Engineer: What does the starting design look like? Our target is the Bacteroidota capsular polysaccharide assembling protein CapF C-terminal domain-containing protein: MKITPLDSFSRDDRGYISEYTHERTGQHLIVFSKAGAVRGGHYHKGLSPSKDPEITILLSGTCTFTWRLAGELDSQSAQVVAPARVEVPPGVWHALYADTDTSFIEMNSLDEHVADTFYEE

The binder is a nanobody, numbered sequentially along its chain: QVQLVESGGGLVQAGGSLRLSCAASGSISNLLFMGWYRQAPGKQRELVATINIFGTIYYADSVKGRFTISRDNAKNTVYLQMNSLKPEDTAVYYCRHVLVGRGGVKDYWGQGTQVTVSS

Folding the sequences together gives this model.
């Protein structure tokens, strides 16, 4: 699990500009979550190359990530403030709680996501 | 298994105050966040206030400056102090807890407590 804040290059009274590295082509998901929404509660096995690792770009808002190795009980949590990059390796169970309204891009298609999403027993 | 019970609702005049309590019973581990939602007749349930495990608090714009969320970990209780109440605050108020456990995310809701603000 790797969380990387993105640098701001042009911060003024209009806002800011940040860059992220586009590493993958094709379809990406755009996800909007209202404050209080919970996403995830699953893990990936790396069957899709786009899930080794899963790459998420948090565009706006603040969320809480919680994660652990799949099958283990001890979890870790971190607050993530946009703009940020989040990488989730295969075998890592994770959930995302929207502390505010949030938007993010996930660098995979819906089909890739569905084909490589697993829930614990 | 977790059970949530809200209390402290009632009828109050505009400008008045109420304090809601949400007592949690059962085994509570790995609490991710707690919060208050409300639903007025004919409207969708809306977020009022939340507090996460880091102590970060969020308020809906409509209640900022008037409502305060807090928690008492020793009593497994979350509170909503509602000041300067307005008729538009009239709703059923629900407590929500989200936990992380074996088998994933567990989402718990109370049965609700009625708040009525008369003009």
């Amino acid at each position: 699990m790797k969380i990387t804040p993105l640098d701001s290059f042009s911060r003024d009274d209009r806002g800011y500009i940040s860059e992220y590295t586009h590493e993958r082509t094709g379809q990406h998901l755009i996800v909007f979550s209202k404050a209080g929404a919970v996403r995830g509660g699953h893990y990936h096995k790396g069957l899709s190359p786009s899930k080794d690792p899963e790459i998420t770009i948090l565009l706006s808002g603040t969320c809480t990530f919680t994660w652990r190795l799949a099958g283990e009980l001890d979890s870790q949590s971190a607050q993530v403030v946009a703009p940020a990059r989040v990488e989730v390796p295969p075998g890592v169970w994770h959930a995302l709680y929207a502390d505010t309204d949030t938007s993010f891009i996930e660098m995979n298609s819906l089909d890739e996501h569905v084909a490589d999403t697993f829930y614990e027993e | 298994q977790v059970q949530l019970v809200e209390s402290g609702g009632g009828l109050v005049q505009a400008g008045g105050s109420l304090r809601l309590s949400c007592a949690a019973s059962g085994s509570i581990s790995n609490l991710l966040f707690m919060g208050w939602y409300r639903q007025a007749p004919g409207k969708q349930r809306e977020l009022v206030a939340t507090i996460n495990i880091f102590g970060t608090i969020y308020y809906a714009d409509s209640v900022k400056g008037r409502f305060t969320i807090s928690r008492d970990n020793a009593k497994n209780t979350v509170y909503l102090q509602m000041n300067s109440l307005k008729p538009e605050d009239t709703a059923v108020y629900y407590c929500r807890h989200v936990l992380v456990g074996r088998g994933g995310v567990k989402d718990y809701w109370g049965q609700g407590t009625q708040v009525t603000v008369s003009s």

Analyst: All structures and binding effects here are computational predictions, with no experimental measurements behind them. The nanobody sits against target strands and adjoining loops. CDR1 touches target Thr66 and Tyr97. CDR2 lays Phe54 across target Thr64, Ser77, Ala78 and Gln79, with hydrogen bonds nearby. CDR3 reaches target Gly36, Val38, Arg68, Leu73 and Trp93. Each candidate is compared with the parent sequence, the best design so far, and replaces it only by improving on it.

Engineer: If the parent sequence acquires Y58E, which way does predicted binding move?

Analyst: Downward. In CDR2, Tyr58 rests against target Ala35 and Thr100. Glutamate keeps only Thr100, although binder Leu32 picks up target Thr64. Losing the ring and putting negative charge near target Asp99 may both hurt.

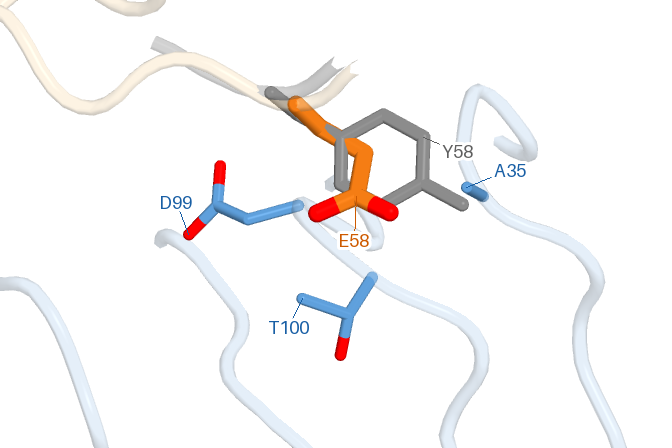
Y58E near target Ala35, Asp99 and Thr100, with the old side chain gray, the new one orange and target residues blue. Dashes in these pictures mark polar contacts in a single prediction; some don't hold up in repeat predictions, and the text doesn't count them.

Engineer: Can a candidate with F54N and V98A out-bind the parent sequence?

Analyst: No, it is predicted to fall far short, with no reliable bound arrangement. Binder Phe54 covers a broad patch, while Val98 in CDR3 only grazes target Val38. Losing the ring looks costlier, but the pair doesn't separate the effects.

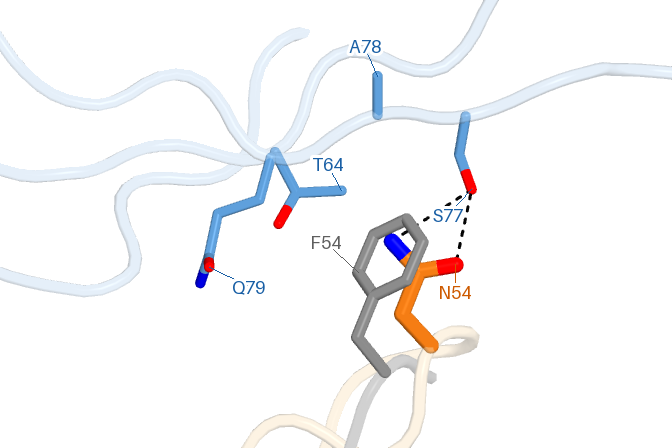
F54N beside target Thr64, Ser77, Ala78 and Gln79.

Engineer: Is F33I expected to bind the target worse?

Analyst: No, better, and it joins the parent sequence. This CDR1 position packs against target Tyr97 before and after. The contacts don't explain the gain, though a smaller nonpolar side chain may fit more comfortably against that ring.

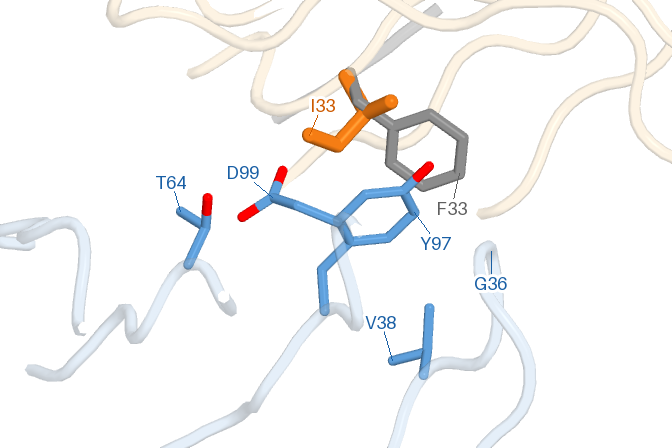
F33I with target Gly36, Val38, Thr64, Tyr97 and Asp99.

Engineer: True or false: I33Q with I53P weakens predicted binding.

Analyst: True, greatly. Binder Gln33 keeps the packing on target Tyr97 and adds hydrogen bonds to it and Asp99, while Pro53 loses isoleucine's faint touch on target Ser77. Burying a polar amide may cost more than those bonds repay, or proline may distort CDR2.

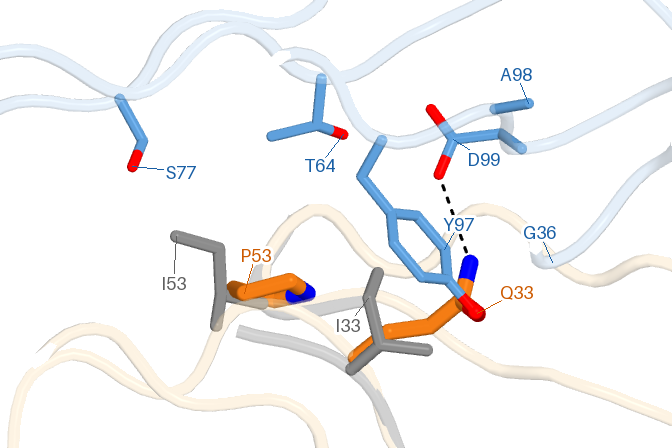
I33Q and I53P near target Ser77, Tyr97 and Asp99.

Engineer: Would F54N with T56I lose grip on the target?

Analyst: Yes, its predicted grip loosens sharply, and its placement becomes uncertain. Besides removing the binder's Phe54 ring, it removes the Thr56 hydroxyl that hydrogen-bonds to target Gln79. Either loss could contribute.

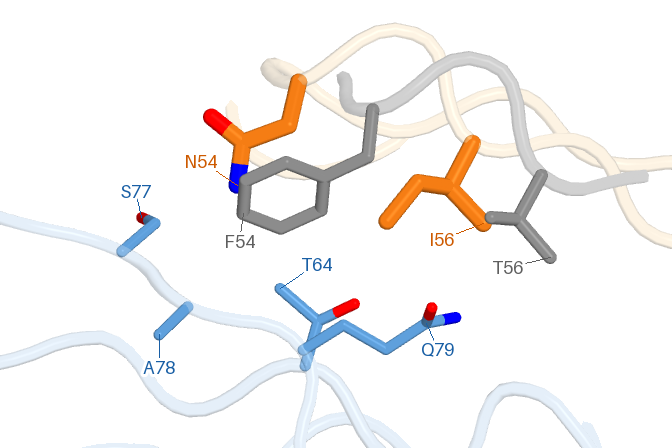
F54N and T56I beside target Thr64, Ser77, Ala78 and Gln79.

Engineer: Suppose the parent sequence gains L31F. Where does binding go?

Analyst: Downward, most likely. Neither leucine nor phenylalanine at this CDR1 position keeps steady contact with the target, so the contacts leave the drop unexplained.

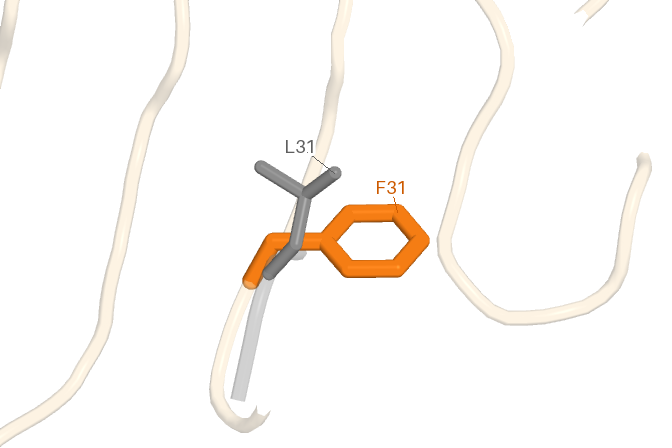
L31F, with no target residue close enough to draw.

Engineer: Can T56S with G104K beat the parent sequence?

Analyst: No, it falls short in the predictions. Binder Ser56 retains the hydrogen bond to target Gln79 but loses the packing, plausibly for want of threonine's methyl group. In CDR3, Gly104 skims target Arg68, Trp93 and Glu120, whereas lysine skims only Trp93. A new backbone hydrogen bond from binder Gly103 to Trp93 evidently doesn't compensate.

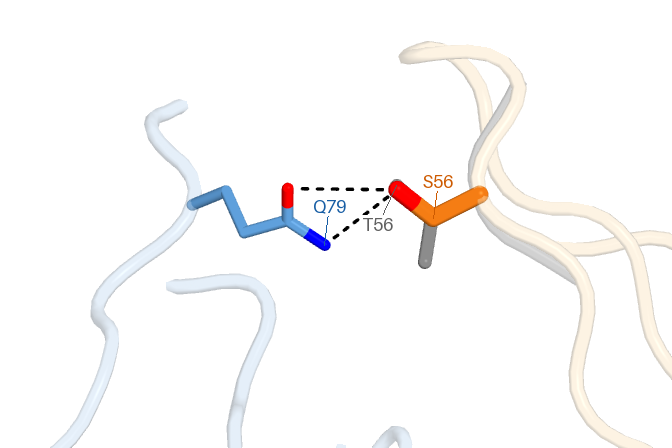
T56S beside target Gln79.

Engineer: Is L31F with I33M going to bind worse?

Analyst: No, it is predicted to bind better, and both mutations enter the parent sequence. Binder Phe31 still makes no steady contact, and Met33 takes over the packing on target Tyr97. Binder Leu32 now reaches Tyr97 too, while Val100 leaves target Thr66. Since L31F alone hurt, flexible methionine fitting against the ring is a plausible explanation, but I33M isn't isolated and the two may cooperate.

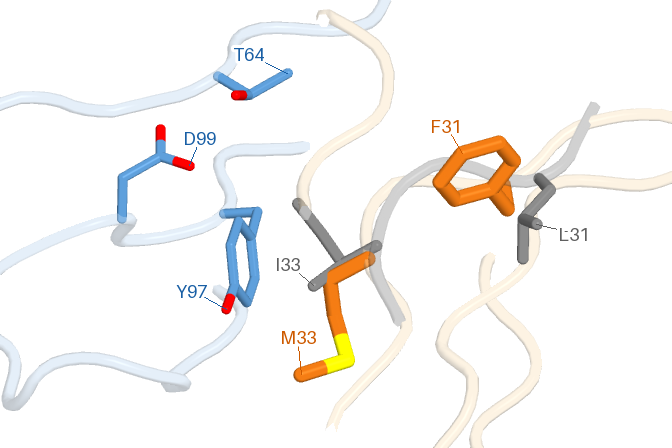
I33M and L31F, with target Thr64, Tyr97 and Asp99.

Engineer: True or false: V105R makes the nanobody a weaker binder.

Analyst: True, it is predicted to be much weaker, with no dependable docking. Val105 in CDR3 nestles against target Val38 and Trp93. That nonpolar patch probably suits compact valine far better than long, charged arginine.

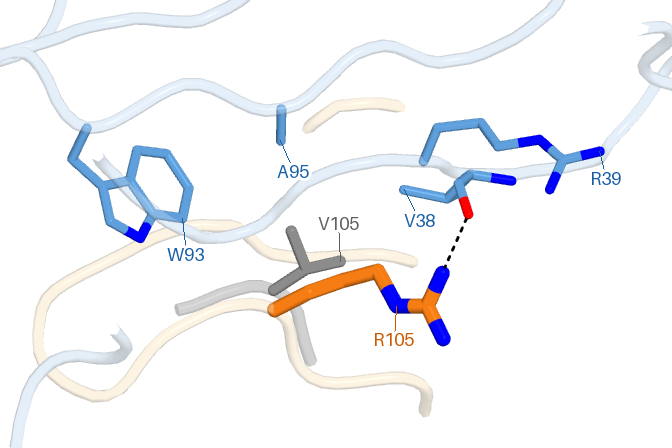
V105R among target Val38, Arg39, Trp93 and Ala95.

Engineer: Would F54N by itself cost the binder its grip?

Analyst: Yes, the modelled grip loosens drastically, leaving no trustworthy complex. So this mutation is damaging without any partner. A small polar amide presumably cannot replace the broad ring lying over target Thr64, Ser77, Ala78 and Gln79.

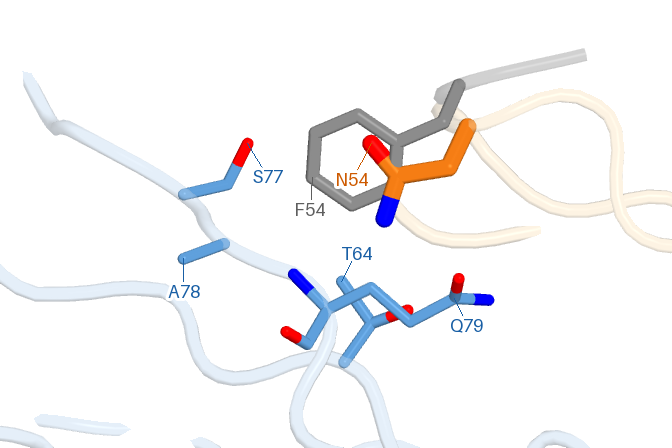
F54N against target Thr64, Ser77, Ala78 and Gln79.

Engineer: If the parent sequence takes on M33A and Y58N, which way does binding move?

Analyst: Probably nowhere, so the parent sequence stays. Binder Ala33 still touches target Tyr97, and binder Val98 joins it there. Tyr58, which now packs on target Asp99 and Thr100, gives way to an asparagine that hydrogen-bonds to Asp99's backbone. The new contacts may make up for the smaller side chains, or one mutation may offset the other.

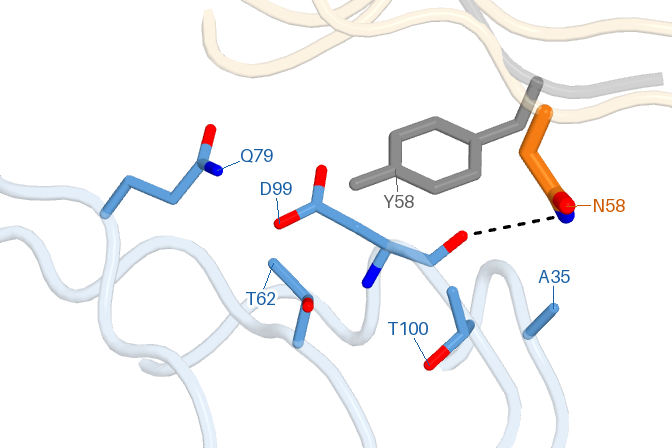
Y58N near target Ala35, Thr62, Gln79, Asp99 and Thr100.

Engineer: Can M33Q outdo the parent sequence?

Analyst: No, its predicted binding is far weaker. Glutamine still lies against target Tyr97, but binder Phe54 loses target Thr64. Glutamine and methionine are similar in size, which suggests that polarity is the problem here.

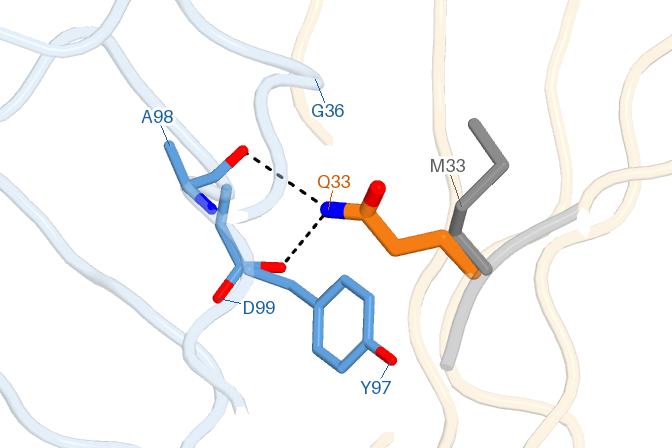
M33Q with target Gly36, Tyr97, Ala98 and Asp99.

Engineer: Does F54N with K106R bind worse in the predictions?

Analyst: Yes, far worse, and no convincing binding position emerges. Lys106 in CDR3 has no stable target contact to begin with. Losing binder Phe54 is enough to explain the result, and arginine offers no rescue.

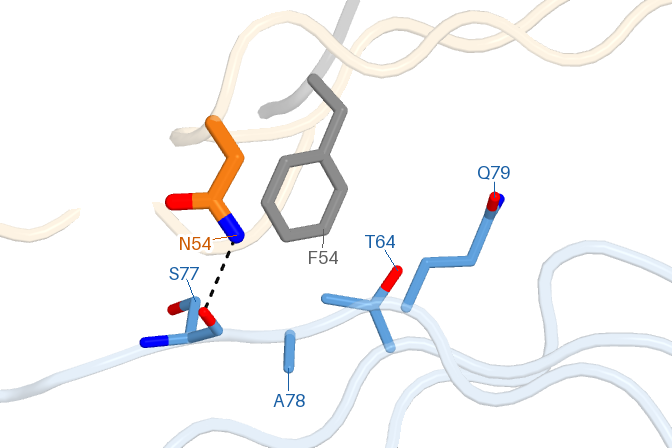
F54N alongside target Thr64, Ser77, Ala78 and Gln79.

Engineer: True or false: Y58R weakens binding.

Analyst: True, according to the predictions. Arginine packs on target Asp99 and Thr100 as tyrosine does, but gains no salt bridge to the aspartate. With glutamate also unfavorable, this binder position seems to prefer an uncharged side chain.

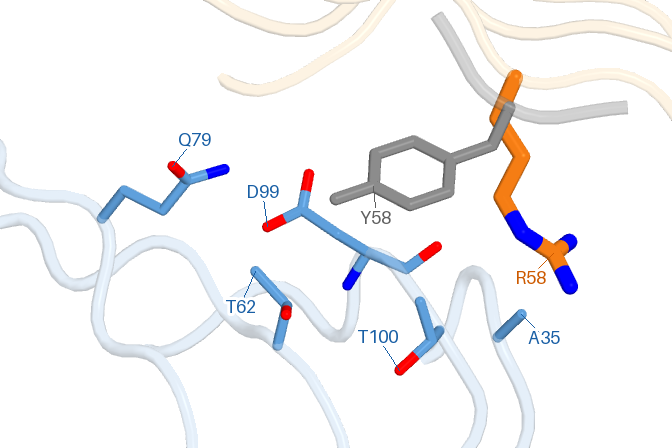
Y58R near target Ala35, Thr62, Gln79, Asp99 and Thr100.

Engineer: Would T56V with R102N loosen the binder's hold?

Analyst: Yes, its hold is expected to loosen. In this parent sequence, binder Thr56 only brushes target Gln79, as does valine. At CDR3 position 102, both arginine and asparagine rest on target Leu73. With the contacts unchanged, the cause is unclear.

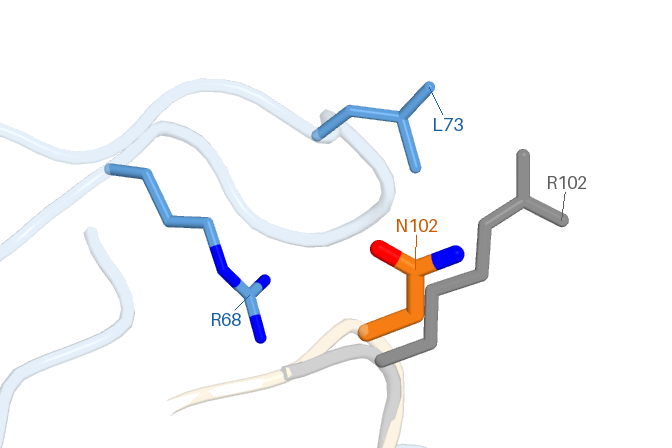
R102N beside target Arg68 and Leu73.

Engineer: With T50V and Y58D added, where does predicted binding head?

Analyst: Steeply downward, and the binder finds no credible seat. Binder Thr50 has only a marginal contact with target Tyr97, while Tyr58 covers target Asp99 and Thr100. Aspartate there could repel Asp99, echoing glutamate, but T50V may share the blame.

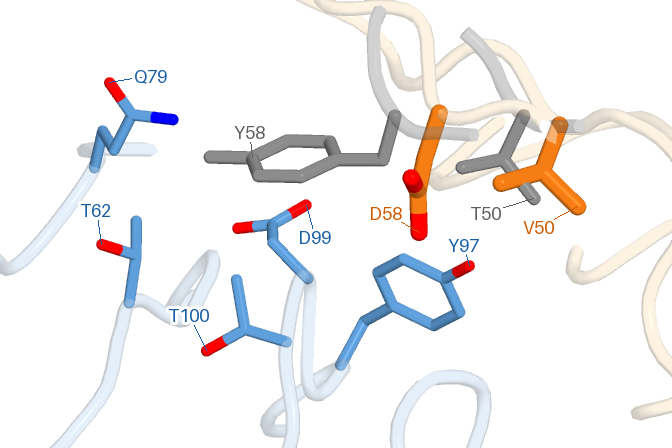
Y58D and T50V near target Tyr97, Asp99 and Thr100.

Engineer: Can L32I with G104S out-bind the parent sequence?

Analyst: No, the prediction is roughly a tie, and neither mutation is kept. Binder Ile32 retains target Tyr97 and trades Thr66 for Thr64, while Ser104 grazes only target Trp93. Binder Gly101 loses its backbone hydrogen bond to target Arg68, and Arg102 leaves target Leu73. Those contacts may be dispensable, or their loss may be offset.

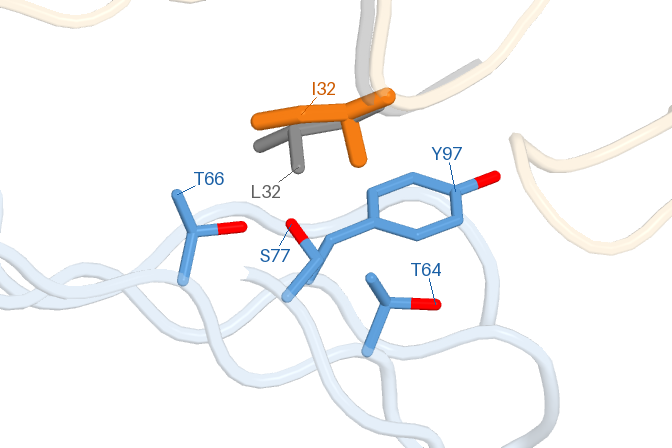
L32I among target Thr64, Thr66, Ser77 and Tyr97.

Engineer: Which design comes out best overall?

Analyst: The one differing from the start by L31F and F33M. Its predicted binding is far better, and its interface is confidently modelled: QVQLVESGGGLVQAGGSLRLSCAASGSISNFLMMGWYRQAPGKQRELVATINIFGTIYYADSVKGRFTISRDNAKNTVYLQMNSLKPEDTAVYYCRHVLVGRGGVKDYWGQGTQVTVSS

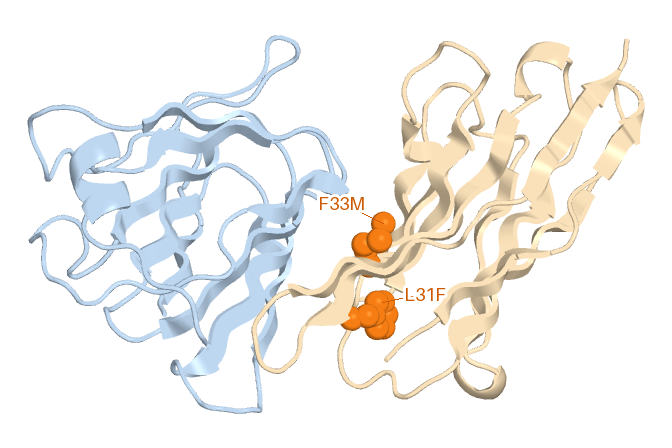
The final complex, with the target pale blue, the binder pale orange and side chains that differ from the start as orange spheres.

Engineer: So what does this target want from a binder?

Analyst: The predictions favor nonpolar packing at three places. Binder Phe54 spreads its ring over target Thr64 and Ser77 through Gln79. Compact Val105 sits on target Val38 and Trp93, with binder Val100 also touching Trp93. Binder positions 32 and 33 cover target Tyr97, with isoleucine at 33 preferred to phenylalanine, and methionine doing best in the company of Phe31.

At binder position 58 they favor an uncharged residue beside target Asp99 and Thr100: tyrosine, or asparagine when paired with Ala33. The final model also has hydrogen bonds from binder Asn52 to target Asp99 and from binder Arg96 to target Gly36's backbone, though no mutation probes either.

The predictions argue against asparagine at binder position 54, arginine at 105, glutamine at 33 and either charge at 58. An added hydrogen bond doesn't guarantee a gain, and they favor preserving the nonpolar packing first.